Editing a minibinder against an Acidobacteriota PH domain-containing protein

Let us begin with the surface the binder covered. It was a mostly helical face of a PH domain-containing protein from unclassified Acidobacteriota, where aromatic and aliphatic side chains lay among charged ones. Across it sat the two helices of a 94-residue minibinder.

The target had this sequence: MIQNDLELKCTQERIAWLESLVAQFRVSVPPENFPAMAEGYLAEIEKMHDEVMEYLKNPANQPLPAEAA

And this was the starting design: MSEEERERREERRRRRLELLRLLARIAKRGLEFWEEYEREMLRRARAAAPEGGPPPPPDIREFLREWREFLEAKVAALEQLIEEEEEEAEEEEQ

This is the structural model for those sequences.
């Protein structure tokens, strides 16, 4: 669960790494093996994408505007 | 079982072992990389805090632990599959 901007950044980088890994599997793994190999990684990517979207959509996560003070 | 069928079965097993070993190596390299990378990000966040009473950096130890456990589980699962495949290959040779 993402609770701050540091975790947001880390989560986005985790997603990028898993996507790069799956993309490499897609071109190097035999087609009969790819769906089973990729399923767990794709599920984790989707989970983390949902967490990022929830964090970004929630206005409570916006930093306080220093200029408004 | 014909010699051709035996040879194709042995080739599939060899390819599967090579694939499993590659996946395990990738997961182990990922575990090492991510532990260092995320600790470094936390260290940089602490060092960037100005003196004079900034808020403490966020505590992300649980967040780091969850990712480490995910990667460790992947390594352990792959190592178990490798061991099972190697045991089956040895049994067939005997």
């Amino acid at each position: 669960m993402i609770q701050n901007d540091l975790e947001l950044k880390c989560t986005q980088e985790r997603i990028a790494w898993l996507e790069s890994l799956v993309a490499q599997f897609r071109v190097s793994v035999p087609p009969e093996n790819f769906p089973a190999m990729a399923e767990g990684y794709l599920a984790e990517i989707e989970k983390m994408h949902d967490e990022v979207m929830e964090y970004l959509k929630n206005p409570a996560n916006q930093p306080l505007p220093a200029e408004a003070a | 079982m014909s010699e051709e069928e035996r040879e194709r079965r042995e080739e599939r097993r060899r390819r599967r072992l090579e694939l499993l070993r590659l996946l395990a190596r990738i997961a182990k390299r990922g575990l090492e990389f991510w532990e260092e990378y995320e600790r470094e990000m936390l260290r940089r966040a602490r060092a960037a805090a100005p003196e004079g009473g900034p808020p403490p950096p966020p505590d992300i130890r649980e967040f780091l632990r969850e990712w480490r456990e995910f990667l460790e589980a992947k390594v352990a699962a792959l190592e178990q599959l490798i061991e099972e495949e190697e045991e089956e290959a040895e049994e067939e040779e005997q």

Every structure and every change in binding that follows was computed, with nothing measured. Each round edited the best binder so far, which I will call the working design.

In round one, the variant with A to L at position 27 was annotated as strongly affinity-enhancing in the prediction. On the binder's first helix, A27 had made no steady contact, whereas L27 rested against the target's W17 and Y41. The longer hydrophobic side chain presumably filled space beside those rings that a methyl group could not reach. Nearby, the binder's L23 exchanged target M37 for L21 and Y41. The edit was carried forward.

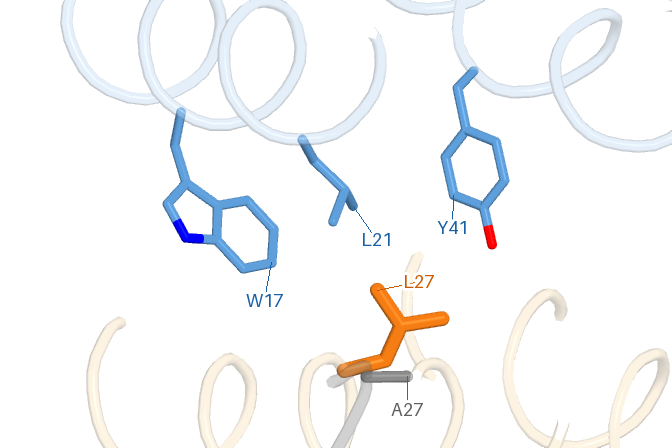
A to L at position 27, with the old side chain gray, the new one orange, and target W17, L21 and Y41 blue. The close-ups each come from a single predicted structure, whose polar contacts are dashed; the text follows the consensus of the predictions, so the two can differ.

Round two paired I to D at position 60 with K to R at position 74, and drew a flag for a large predicted affinity loss. On the binder's second helix, I60 had touched target E7, and K74 had lain against target G40 and Y41. The variant could not be placed reliably. An aspartate beside a glutamate may have been repelled, but neither edit was isolated, and both were dropped.

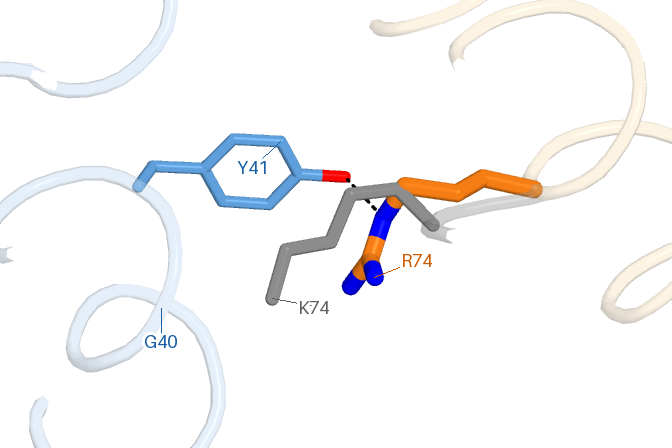
K to R at position 74, beside target G40 and Y41.

Per the model, round three's G to K at position 30 and F to L at position 63 probably impaired recognition severely. Binder G30 had only grazed target W17, but F63 had covered target E7, C10 and R14, with a backbone hydrogen bond to R14. No dependable pose emerged. Losing the ring was a plausible cause, though the lysine could have contributed. Neither edit stayed.

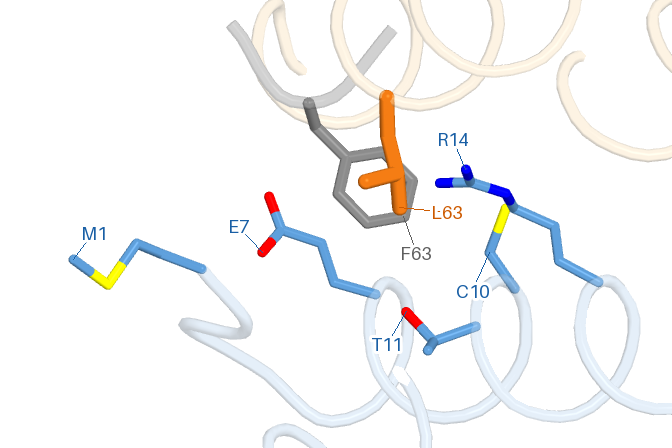
F to L at position 63, among target E7, C10, T11 and R14.

Round four made two changes, L to I at position 19 and W to Q at position 67, and the computed outcome for binding was a steep decline. Binder L19 had met target V29 and M37, while W67 had spanned target R14, W17, L18 and M48. The variant's placement was uncertain, but a smaller, polar glutamine seemed a poor substitute for so broad a ring. The pair was discarded, with the blame unresolved.

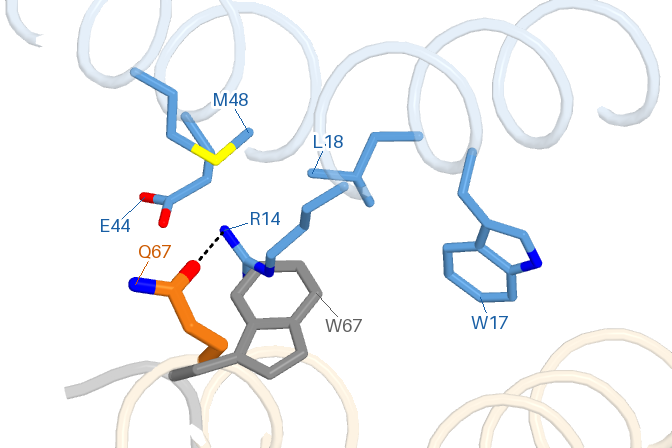
W to Q at position 67, facing target R14, W17, L18 and M48.

Versus the working design, round five's variant, E to L at position 66 with K to M at position 74, was predicted to be much the weaker binder. Binder E66 had only brushed target M1, and K74 had contacted target G40 and Y41. Both edits traded charge for hydrophobicity, but without a trustworthy pose the contacts offered no explanation. Both were left behind.

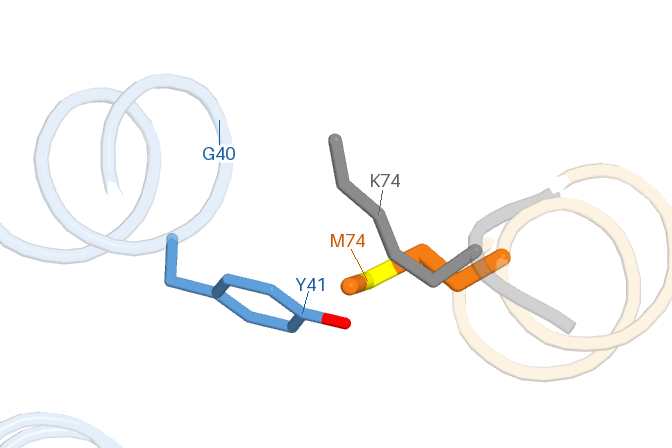
K to M at position 74, laid onto the earlier pose beside target G40 and Y41.

In round six, L to A at position 64 was annotated as sharply lowering the predicted affinity. Binder L64 had scarcely reached target R14, yet the alanine variant found no convincing pose. That faint contact did not explain the loss; perhaps the leucine supported the binder's own fold. It stayed.

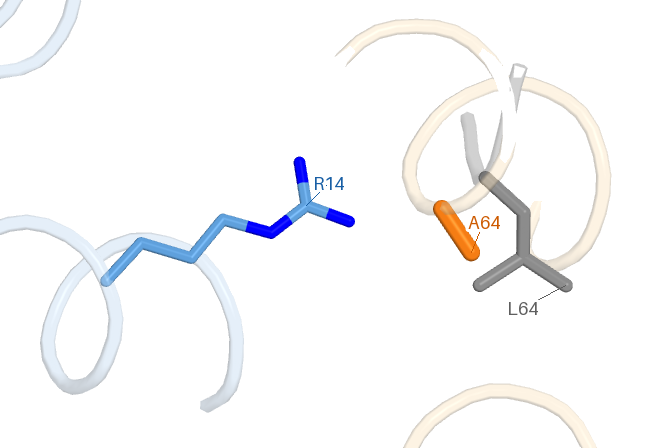
L to A at position 64, laid onto the earlier pose near target R14.

Round seven combined W to Y at position 67 with L to V at position 71, and the prediction flagged a possible large affinity loss. Binder W67 and L71 had both leaned on target W17, with W67 also reaching target R14, L18 and M48. The new contacts could not be established. Shrinking both side chains may have left this patch poorly covered, and the working design kept the originals.

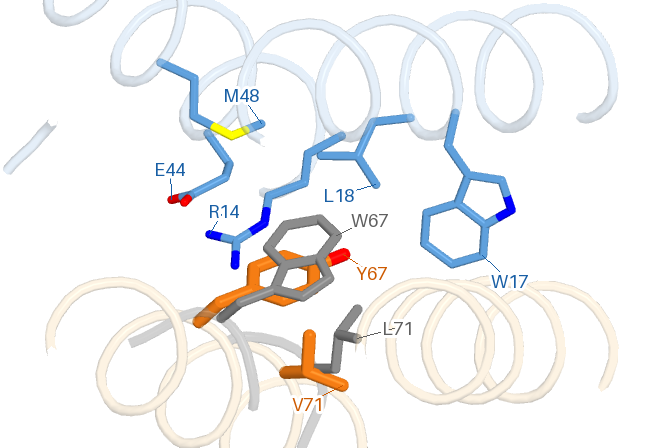
W to Y at position 67 and L to V at position 71, laid onto the earlier pose by target R14, W17 and L18.

According to the model, round eight's R to Y at position 16 and D to R at position 59 probably enhanced recognition. Binder R16 had hardly met target N33, whereas Y16 lay against target V29, P30 and N33. Binder D59 had lacked a steady partner, whereas R59 hydrogen-bonded to the backbone of target M1, touched Q3 and formed a salt bridge with E7. The added ring and the complementary charge could each have helped. Both were carried forward.

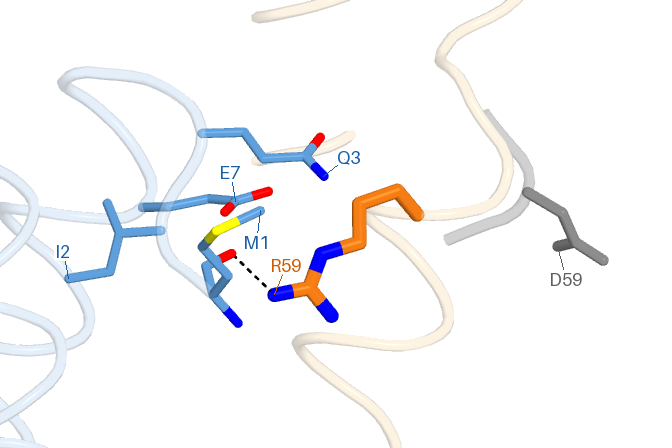
D to R at position 59, with the old binder laid onto the new pose near target M1, I2, Q3 and E7.

Round nine changed Y to F at position 16, and predicted binding stayed about the same. Binder F16 kept target P30 and N33 and exchanged V29 for M37, while binder L23 lost target Y41. The hydroxyl therefore seemed to matter little. With no clear gain, the working design retained Y16.

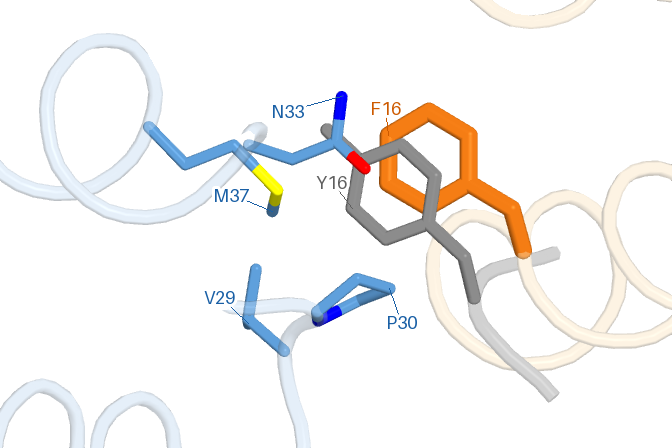
Y to F at position 16, by target V29, P30, N33 and M37.

Against the working design, round ten's G to R at position 30 with K to S at position 74 was predicted to give the stronger binder. Where binder G30 had skimmed target W17, R30 now lay against it, as arginine's long, flat-ended side chain often does with aromatic rings. Binder S74 kept target Y41 but gave up G40. Elsewhere, binder R44 gained target L6 and F70 gained target Y41, while binder W34 lost target R14 and W67 lost target M48. Both edits were kept, their contributions unseparated.

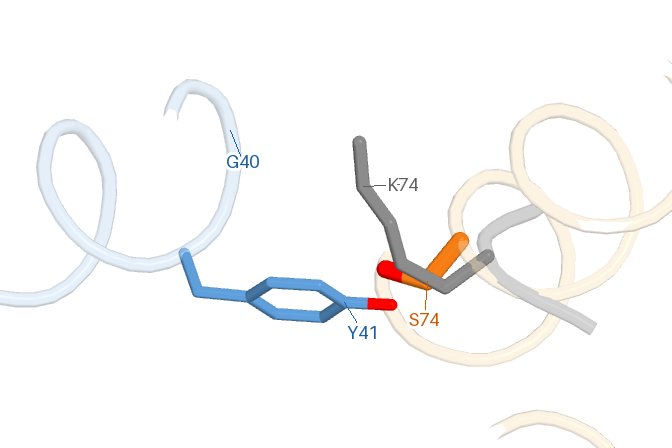
K to S at position 74, next to target G40 and Y41.

Round eleven's variant, R to Q at position 30 with W to F at position 67, was annotated as strongly affinity-lowering by the model. Binder Q30 still touched target W17, and F67 kept target R14 and W17 but lost L18. The binder's L19 and L22 also came away from target F25. The smaller side chains may have fitted less snugly, and neither was adopted.

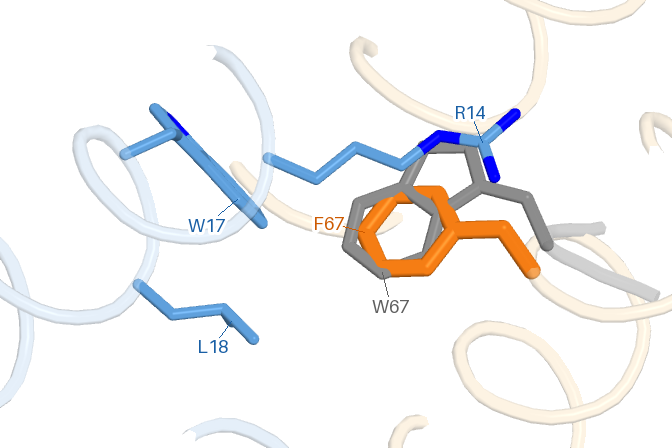
W to F at position 67, with target R14, W17 and L18.

Round twelve tried W to F at position 67 alone, and the flag was a predicted affinity loss. Binder F67 reached the same target residues as W67, namely R14, W17 and L18, so the larger ring presumably covered them more fully. The milder loss suggested that glutamine at position 30 had added its own cost in the previous round. W67 remained.

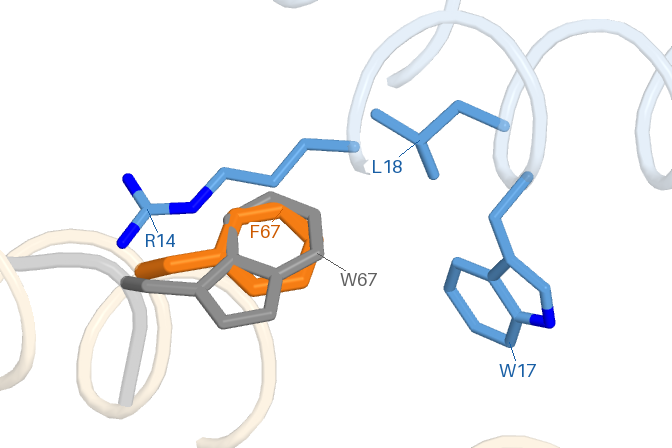
W to F at position 67, against target R14, W17 and L18.

Per the model, round thirteen's W to F at position 67 with S to Q at position 74 probably impaired recognition. Both positions kept their partners, with binder Q74 still on target Y41. Binder E38 gained a salt bridge with target R14, but binder L19 and L22 lost target F25. Glutamine evidently did not make up for the smaller ring, and the pair was dropped.

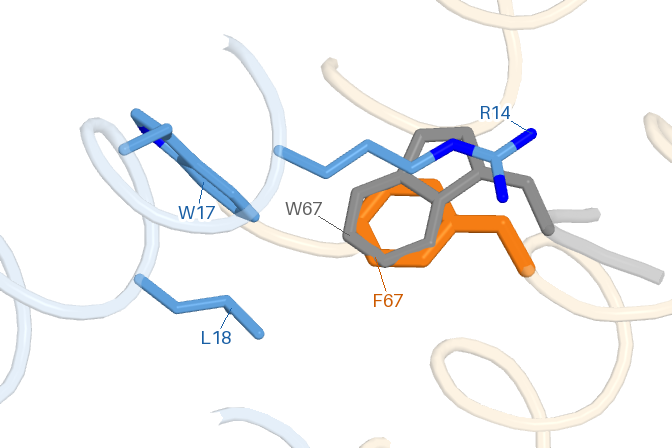
W to F at position 67, near target R14, W17 and L18.

In round fourteen the changes were F to K at position 33 and W to F at position 67, and computed binding declined steeply. Neither F33 nor K33 on the binder had a steady target partner, and F67 kept the tryptophan's partners. Yet the pose shifted: binder R30 gained a hydrogen bond to target S20, and binder R12 lost its salt bridge with target E32. Since this fared worse than F67 alone, F33 may have helped hold the binder's shape. Neither edit was kept.

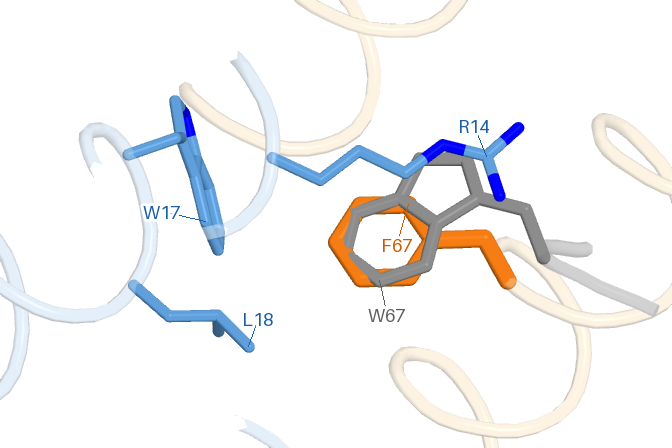
W to F at position 67, alongside target R14, W17 and L18.

Versus the working design, round fifteen's L to R at position 81 was expected to be the weaker binder. On the binder's second helix, L81 had lightly touched target A36 and M37, and R81 brushed only A36. Binder L19, L22 and I26 all lost target F25. A charge at this nonpolar edge may have unsettled the neighbouring packing, and the leucine stayed.

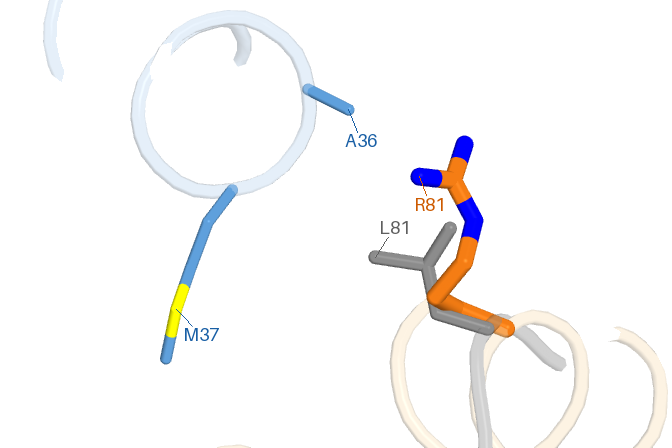
L to R at position 81, near target A36 and M37.

In round sixteen, P to L at position 58 was annotated as lowering the predicted affinity. Neither residue, at the start of the binder's second helix, made steady contact with the target. Still, binder L22 and I26 lost target F25, and I26 also lost target L21. Any effect was presumably indirect, perhaps through the loss of proline's backbone rigidity. P58 was retained.

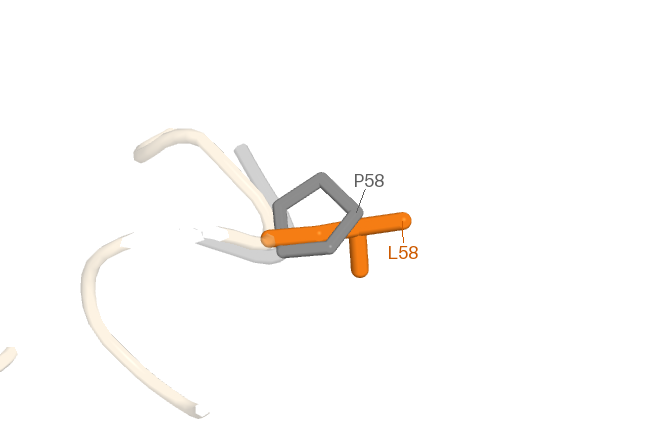
P to L at position 58, with no target residue close enough to be drawn.

Round seventeen joined L to F at position 19 with F to Q at position 63, and was flagged for a large predicted affinity loss. Binder F19 kept target F25, S28 and V29 and added Q24. Binder Q63, however, only grazed target E7, T11 and R14, without F63's packing or backbone hydrogen bond. That pointed to the missing ring, although the bulkier F19 could also have disturbed its neighbours, several of which lost contacts. Both edits were set aside.

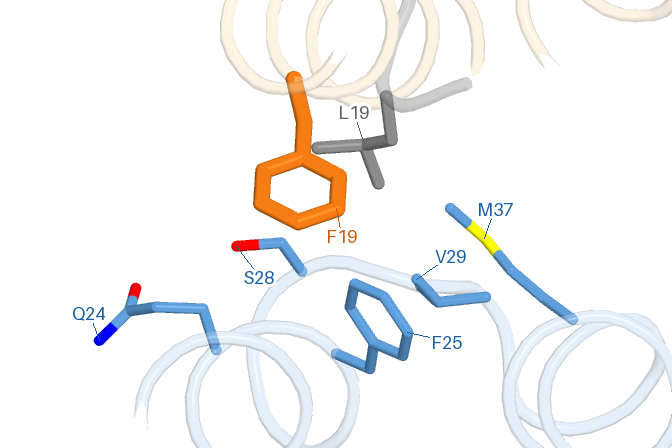
L to F at position 19, among target Q24, F25, S28 and V29.

In the model, round eighteen's Y to W at position 37 probably impaired recognition badly. Binder Y37 had only just reached target R14, and W37 had no steady partner. Further along the first helix, binder L19 and L22 lost target F25, and I26 lost target L21. The local contacts did not explain so large a loss, though the bigger ring may have nudged the helix. The edit was dropped.

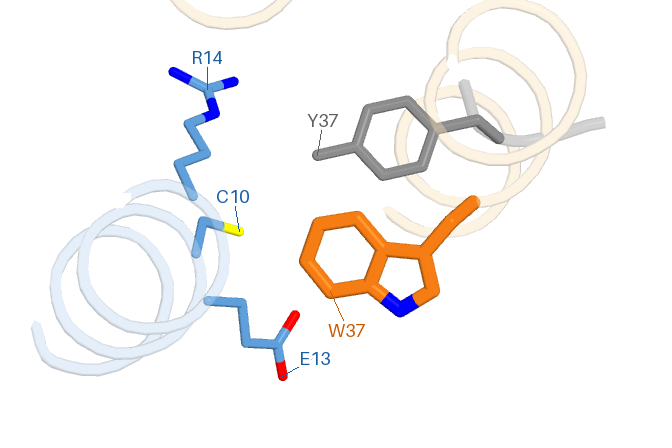
Y to W at position 37, by target C10, E13 and R14.

The best design overall was therefore the one from round ten, carrying Y16, L27, R30, R59 and S74. Its interface was modelled with confidence, and it was predicted to bind far better than the start.

Its sequence was: MSEEERERREERRRRYLELLRLLARILKRRLEFWEEYEREMLRRARAAAPEGGPPPPPRIREFLREWREFLEASVAALEQLIEEEEEEAEEEEQ

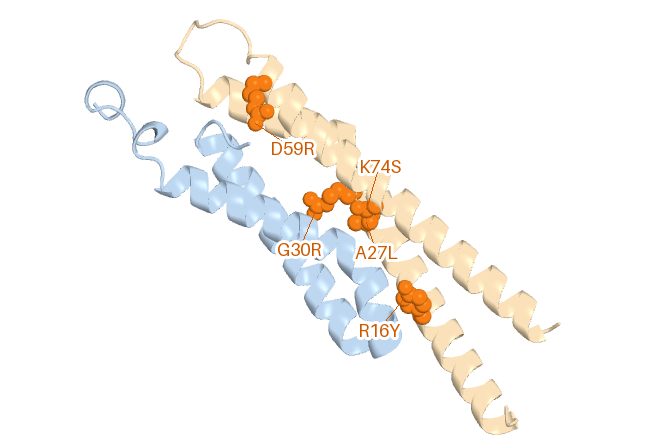
The whole final complex, with the target pale blue, the binder pale orange, and side chains that differ from the start as orange spheres.

So what did this target want? The predictions favored close packing around its W17 and Y41, most clearly from a leucine at binder position 27. They preferred tryptophan at position 67, over target R14, W17 and L18, and, on evidence from paired edits, arginine at 30 and phenylalanine at 63. Toward the ends of the interface, they favored a ring at 16, either tyrosine or phenylalanine, together with an arginine at 59 facing target E7. A small serine sufficed at 74.

The predictions also tended to favor keeping the binder's aliphatic L19, L22 and I26 against target F25, contacts that often slipped in the poorer variants. They argued against a smaller ring at 67, a larger one at 37 and an arginine at 81. And they argued against treating residues with little target contact as free to change, since replacing the binder's P58, L64 and apparently F33 each carried a predicted cost.